Nanobody replacements against a DUF3553 domain-containing protein

The target was a DUF3553 domain-containing protein from unclassified Acidobacteriota: MFGYSVGDRVSQAQYGHGTITARNDHHTVIDFDEHGCRTFATRLVRLERSSTSAPSKPVRAKRRAPRRAQLA

The starting nanobody, numbered sequentially rather than by an antibody scheme, was: QVQLVESGGGLVQAGGSLRLSCAASGSLGRDHTEGWYRQAPGKQRELVAVIDDDGRRVYADSVEGRSTISSDNAKNTVYLQLSSLKPEDTAVYYCNAMVFPASRPQRFFEYWGQGTQVTVSS

Co-folded model of the target and the binder:
């Protein structure tokens, strides 16, 4: 978990590749390429680094991405 | 398997309030998050609010100050109180839970409710 920052490309075993959009000690928000935005408790989510690039457009329409909470 | 059942949606006048409920069919255990997402016609599903098993909460900017998420662990129920409702809050609201079993720490189960319609008239 240490060293993950906003913008990092990550992989989660069930949802695949995504981009961290917000993170603190309590919550990690990830915009998954194939599944959209999800909010995890930071202590629960298990991630690996991903060498993939984020899509320039999501496979879903990007016009109305969910708002992400900014976490303290 | 956990089932999530939403209730509390309906038609409400602008400026009004609603409380949405999401009852789980059983305890989600110690390691879970619960939340609400919404989807208006022609738009992508968006976060509304999330609460974790420690009671920490996250709100989308669009509803901050107008919403409160809370839980009643004795009833396995999570509530979303919406106030000062606007026509742009019209959407289907979905309850979500993510459960992280201790025996499989790299895995989680995700559950969605069927959705409940909230319609805010001007």
């Amino acid at each position: 978990m240490f060293g993950y920052s906003v913008g990092d490309r990550v992989s989660q075993a069930q949802y695949g590749h995504g981009t961290i959009t917000a993170r603190n000690d309590h919550h990690t928000v990830i915009d998954f390429d194939e599944h959209g935005c999800r909010t995890f408790a930071t202590r629960l989510v298990r991630l690996e680094r991903s060498s993939t690039s984020a899509p320039s457009k999501p496979v879903r329409a990007k016009r109305r991405a969910p708002r992400r909470a900014q976490l303290a | 398997q956990v089932q999530l059942v939403e209730s509390g949606g309906g038609l409400v006048q602008a400026g009004g309030s609603l409380r949405l409920s999401c009852a789980a069919s059983g305890s989600l255990g110690r390691d879970h998050t619960e939340g609400w997402y919404r989807q208006a016609p022609g738009k992508q599903r968006e976060l509304v609010a999330v609460i974790d098993d420690d009671g920490r909460r996250v709100y989308a900017d669009s509803v901050e100050g107008r919403s409160t998420i809370s839980s009643d662990n004795a009833k396995n129920t999570v509530y979303l109180q919406l106030s000062s409702l606007k026509p742009e809050d019209t959407a289907v609201y979905y309850c979500n839970a993510m459960v992280f079993p201790a025996s499989r720490p790299q895995r989680f189960f995700e559950y969605w409710g069927q959705g409940t319609q909230v319609t805010v008239s001007s």

Every structure and effect on binding here was computed from a model of the interface, not measured.

Round 1 made the binder replacements D52E and V58G in CDR2, which according to the structural model decreased binding. D52 had hydrogen-bonded to target H27, and V58 had rested against the same histidine. The variant could not be placed reliably, but lengthening one side chain and removing the other may have disturbed both contacts. The starting design remained the parent.

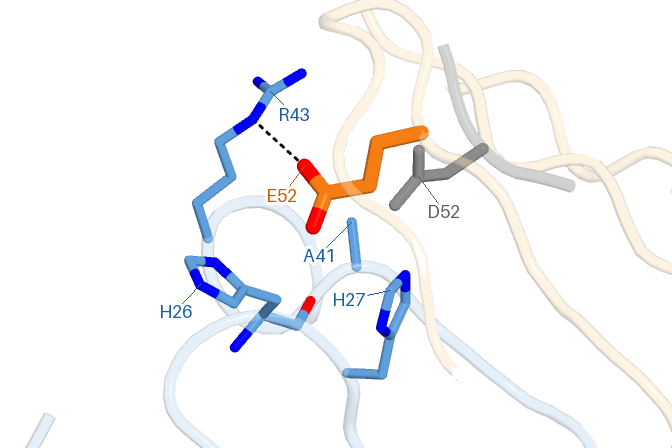
D52E near target H26, H27 and R43, with the old side chain gray, the new one orange and target residues blue. In every panel, a dashed line is a polar contact in that particular model; the text follows the consensus of the predictions, so the two can differ.

Round 2 combined D52R with R107L in CDR3, and our model suggested that recognition suffered greatly. No dependable pose emerged. Binder R107 had only grazed target Q14, so suspicion fell on the bulky, positive arginine beside target H27, though the pair could not be separated.

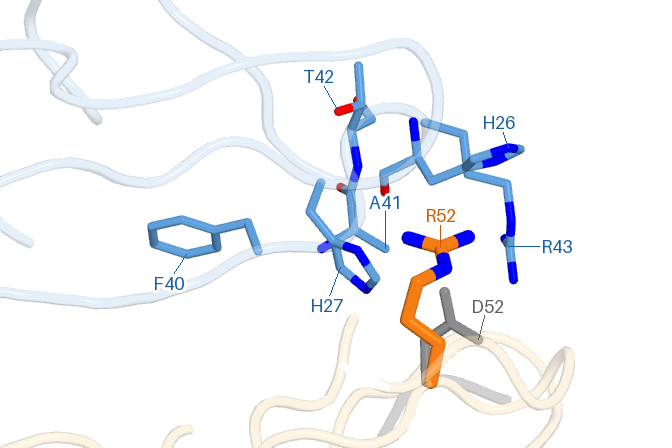
D52R overlaid on the parent's pose, near target H26, H27 and R43.

In round 3, the Y59L and E110L variant fell far short of the parent in predicted binding. Binder Y59 in CDR2 had no lasting contact, whereas E110 in CDR3 had hydrogen-bonded to target Y15 and formed a salt bridge with target R38. Leucine can do neither, which may explain why the model found no convincing arrangement.

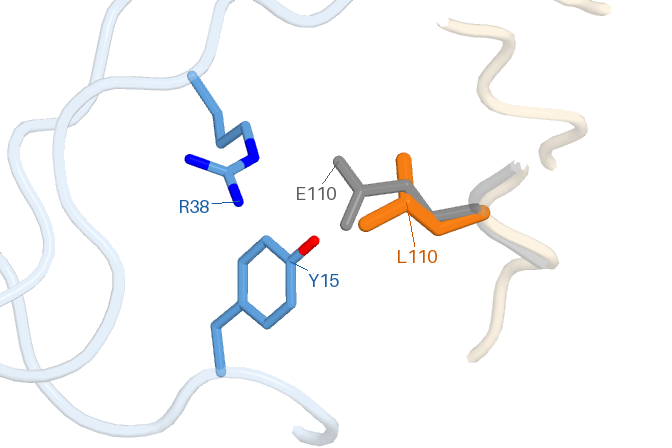
E110L overlaid on the parent's pose, beside target Y15 and R38.

Round 4 tried F108W in CDR3, which increased modelled binding. Phenylalanine had lain against target Q14, Y15 and F40. Tryptophan kept the backbone hydrogen bond to Q14 and spread across target F40, A41, L44 and V45, suggesting that its larger ring covered this hydrophobic patch better. The pose shifted: binder T33 gained a hydrogen bond to the backbone of target T39, and binder Y37 met target C37, while binder D53 lost its salt bridge to target R43. This variant became the parent.

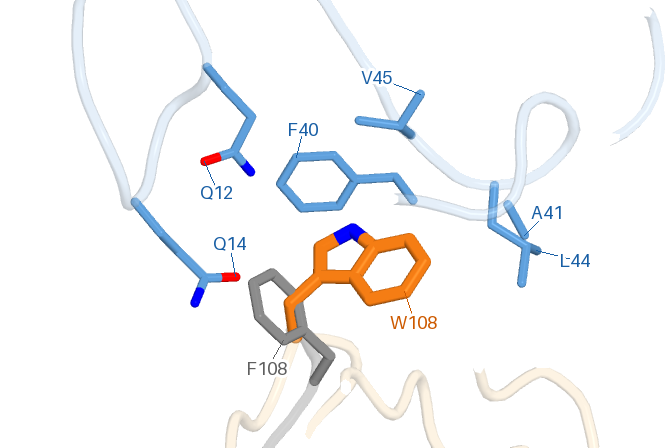
F108W with the old binder overlaid on the new pose, near target F40, A41, L44 and V45.

Round 5 paired D52G with E110R, which the model suggested severely hindered recognition. The pose was uncertain, but glycine offers no side chain to bond with target H27, and arginine would bring a like charge toward target R38. Either could have done the damage.

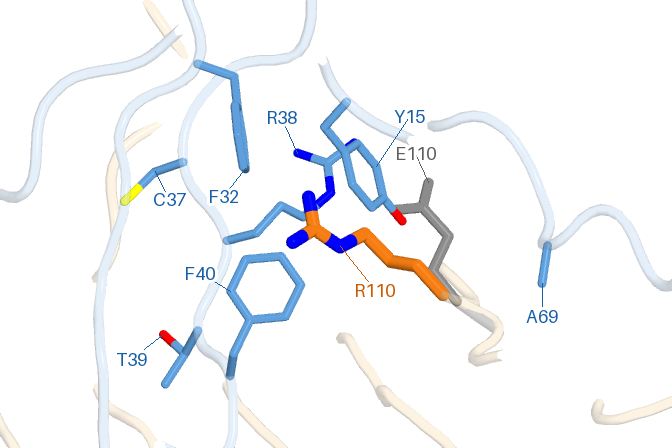
E110R overlaid on the parent's pose, near target Y15, R38 and F40.

In round 6, the T33V and R57T variant outperformed the parent in predicted binding. In CDR1, valine gave up threonine's hydrogen bond to the target T39 backbone but nestled against target H27, T39 and A41. The two residues have similar shapes, so a wholly nonpolar surface may have suited this spot. Binder position 57 only brushed target H27 before and after. Neither replacement was tested alone, and both were carried forward.

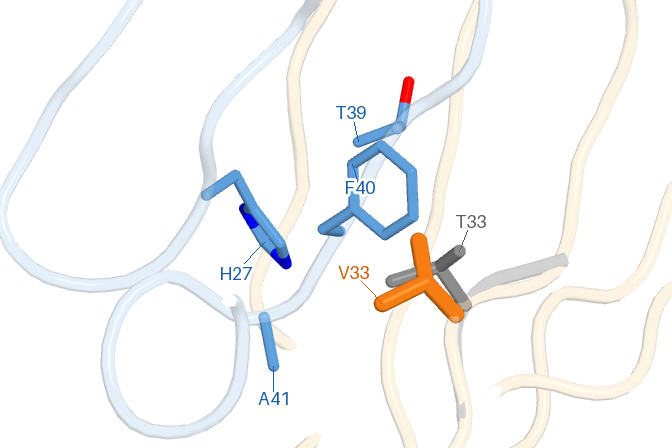
T33V among target H27, T39, F40 and A41.

Round 7 introduced R56I and E110T, which according to the model sharply decreased binding and left no trustworthy pose. Isoleucine could not reproduce the hydrogen bond from binder R56 to target H26, and the short, neutral threonine could not form a salt bridge with target R38.

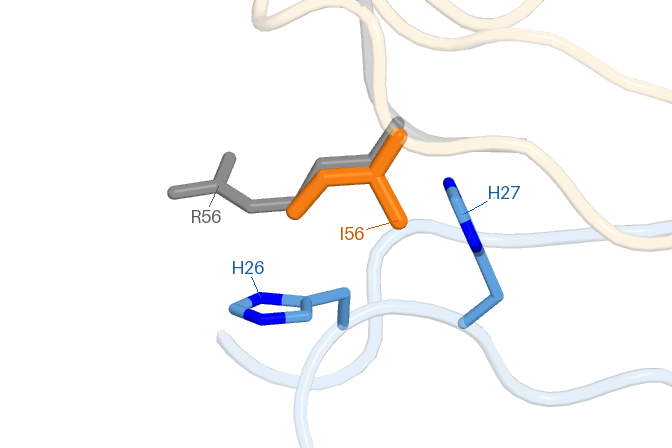
R56I overlaid on the parent's pose, beside target H26 and H27.

Round 8 joined D31N with D52E, and our model suggested much poorer recognition. In CDR1, N31 stayed against target L44 but traded a salt bridge with target R43 for a hydrogen bond. Binder E52 kept the contacts with target H27 and formed its own bridge to R43 as the pose shifted. These reasonable-looking contacts did not explain so large a loss.

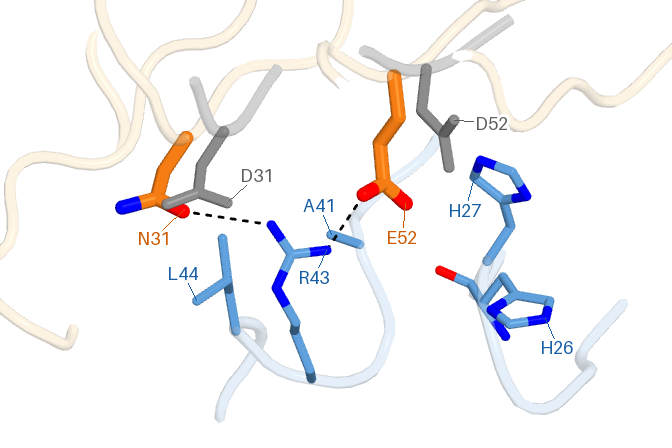
D31N and D52E near target H27, R43 and L44.

In round 9, the Q106P variant matched the parent in predicted binding. Neither glutamine nor proline at this CDR3 position touched the target consistently, and the loop apparently tolerated proline's stiffer backbone. The parent was retained.

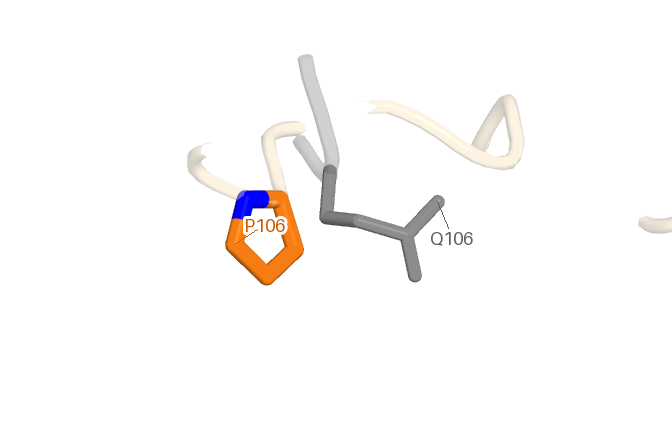
Q106P, with no target residue close enough to draw.

Round 10 tried D52T with W108M, which greatly decreased modelled binding. The variant had no reliable placement. Threonine may have reached target H27 poorly, and flexible methionine lacks the broad ring that had covered the patch around target F40 and L44.

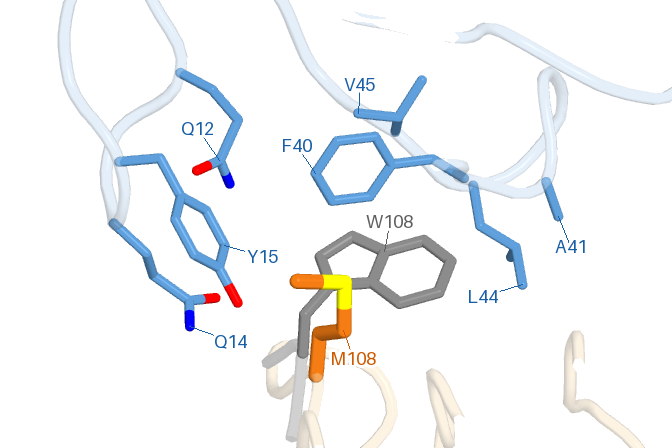
W108M overlaid on the parent's pose, near target F40, A41, L44 and V45.

Round 11 made M98L in CDR3, which the model suggested had little effect on recognition. Methionine had touched target Y15, R38 and F40, and leucine kept the latter two. Another hydrophobic residue of similar size seemed sufficient, but it was not adopted.

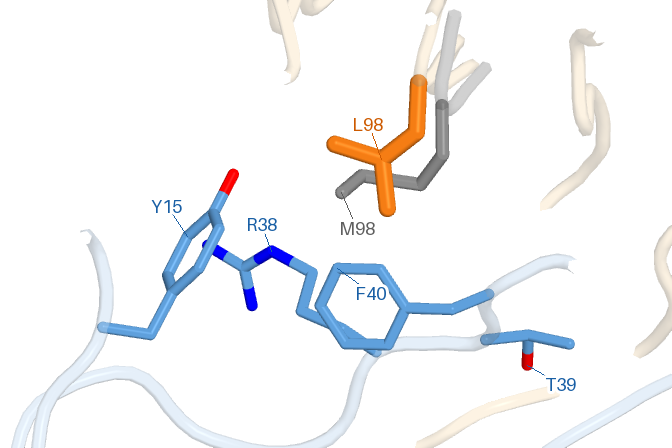
M98L beside target Y15, R38 and F40.

In round 12, the V58L and Q106P variant surpassed the parent in predicted binding. Where valine had reached only target H27, the longer leucine also met target A22 and V29, and binder V50 gained contact with H27. Binder P106 still made no steady contact and had been neutral alone, so leucine's wider packing was the likely cause. Both replacements entered the parent.

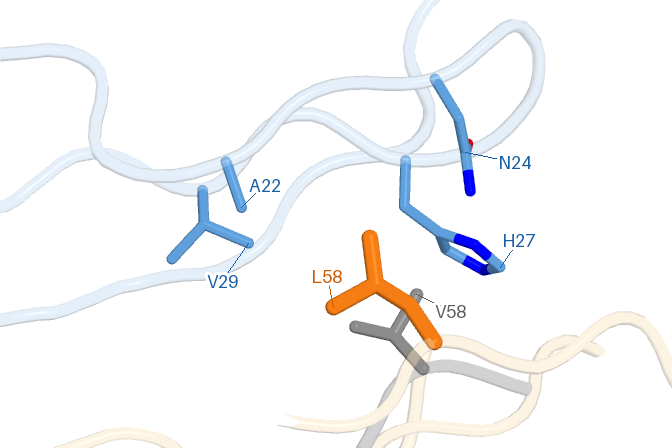
V58L among target A22, N24, H27 and V29.

Round 13 tested D52M, and according to the structural model binding dropped steeply, with no credible pose. This isolated binder position 52 as sensitive. Methionine lacks the carboxylate that had bonded to target H27, and since variants carrying the longer glutamate had also fared badly, both chemistry and reach probably mattered.

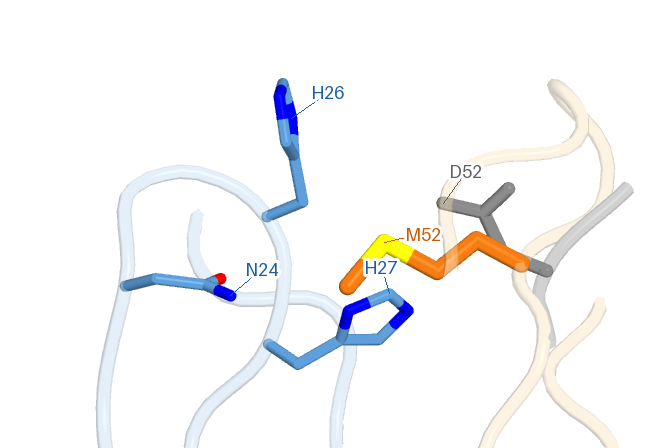
D52M overlaid on the parent's pose, near target N24, H26 and H27.

Round 14 combined V33L with D52N, which our model suggested strongly hindered recognition. Without a dependable pose, the cause stayed open. Leucine may have crowded the space by target H27, T39 and A41, while asparagine kept aspartate's size but lost its charge.

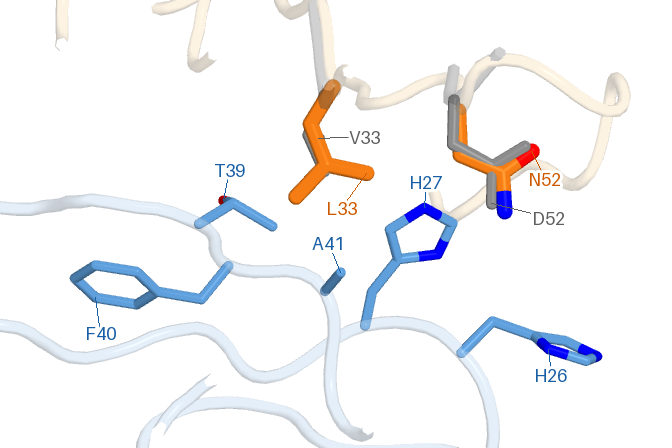
V33L and D52N overlaid on the parent's pose, near target H27, T39 and A41.

In round 15, the E110W variant badly underperformed the parent in predicted binding and could not be positioned with confidence. A bulky neutral ring had replaced the acid linking target Y15 and R38. Together with the leucine, arginine and threonine variants, this suggested that the site needed a negatively charged hydrogen-bond acceptor.

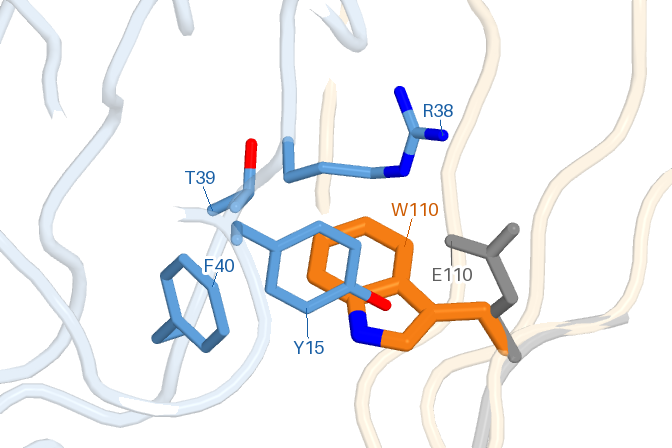
E110W overlaid on the parent's pose, near target Y15, R38 and F40.

Round 16 introduced R107P and W108F, which greatly decreased computed binding. Proline settled against target Q14, while phenylalanine contacted target Q12, Q14, Y15 and F40, giving up tryptophan's hold on A41, L44 and V45. That agreed with round 4, although proline's constraint on the loop may have contributed.

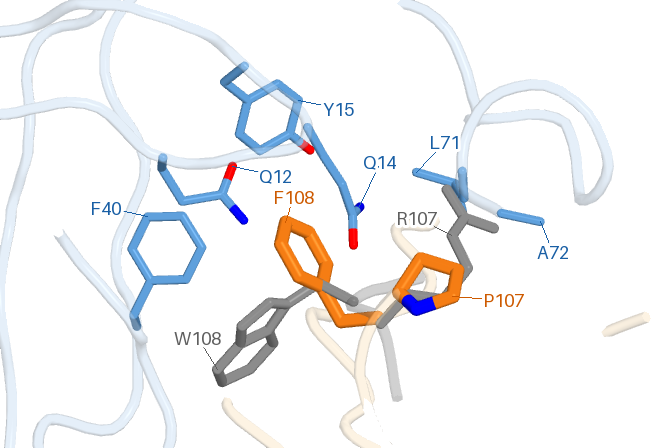
R107P and W108F with the old binder overlaid on the new pose, near target Q12, Q14, Y15 and F40.

Round 17 tried L58S, and the model suggested that recognition was about unchanged. In a shifted pose, serine lost leucine's contacts with target A22 and V29 but hydrogen-bonded to target N24 and H27. Polar bonds apparently compensated for lost packing. The parent kept leucine.

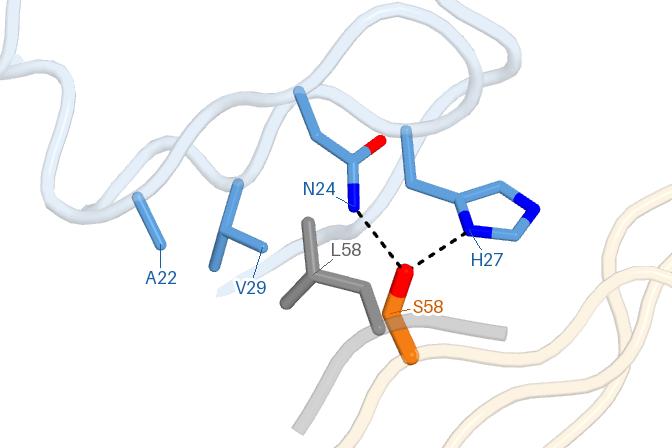
L58S among target A22, N24, H27 and V29.

In round 18, the D31N variant paralleled the parent in predicted binding and was not kept. Asparagine still leaned on target L44 but lost the salt bridge to target R43, which therefore seemed dispensable. This pointed toward D52E as the trouble in round 8, albeit on a different parent.

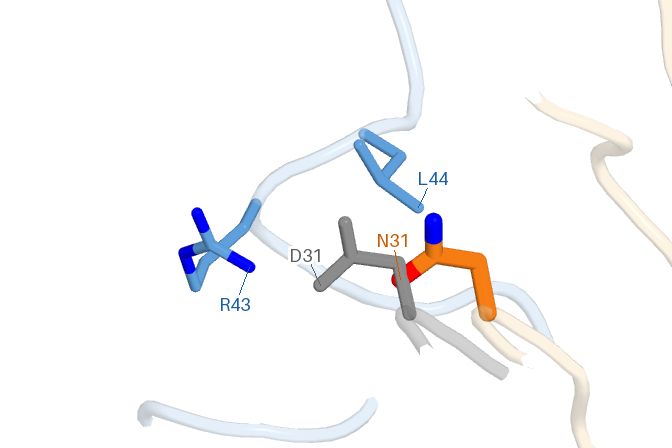
D31N beside target R43 and L44.

Round 19 made R56V, which left modelled binding essentially unaffected, so the parent stood. Valine lost arginine's hydrogen bond to target H26 but still touched it and made a backbone hydrogen bond to target H27. Binder D52 and D54 gained contacts with H26, perhaps compensating. This tolerance made E110T the likelier culprit in round 7.

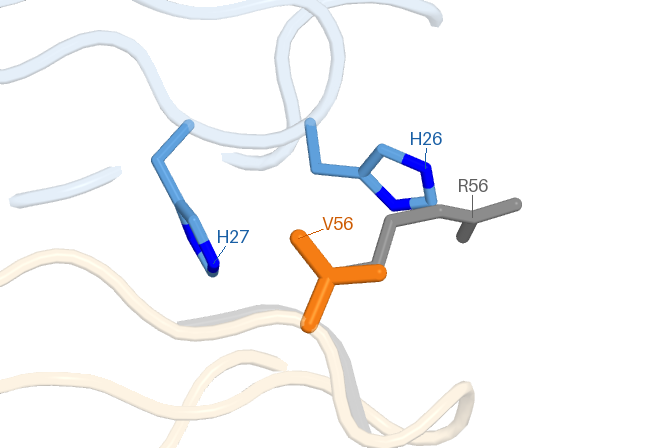
R56V with the old binder overlaid on the new pose, beside target H26 and H27.

The best design came from round 12 and carried T33V, R57T, V58L, Q106P and F108W. It had a confidently modelled interface and far better predicted binding than the start. Its sequence was: QVQLVESGGGLVQAGGSLRLSCAASGSLGRDHVEGWYRQAPGKQRELVAVIDDDGRTLYADSVEGRSTISSDNAKNTVYLQLSSLKPEDTAVYYCNAMVFPASRPPRWFEYWGQGTQVTVSS

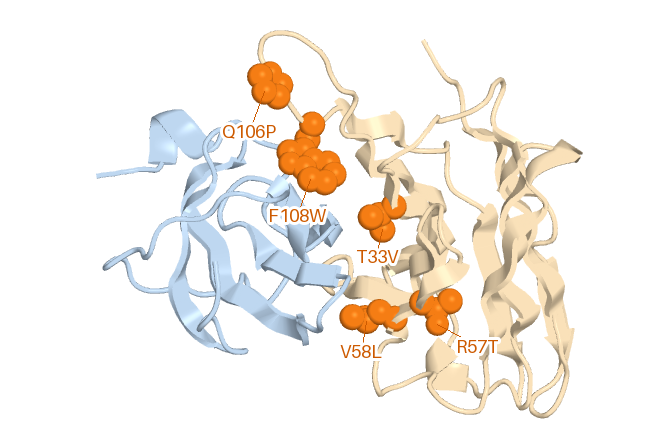
The final complex, with the target pale blue, the binder pale orange and side chains differing from the start as orange spheres.

The predictions favored a binder built around aspartate at 52 for target H27, glutamate at 110 for target Y15 and R38, and tryptophan at 108 across target F40, A41, L44 and V45. Around these, they favored compact valine at binder position 33, though it was never tested alone, and at 58 either leucine for packing or serine for hydrogen bonding. Binder positions 31, 56, 98 and 106 each tolerated the replacement tried there on its own. The changes to avoid were shrinking the side chain at 108 and replacing the acid at 52 or 110, even, at 52, with a close chemical relative.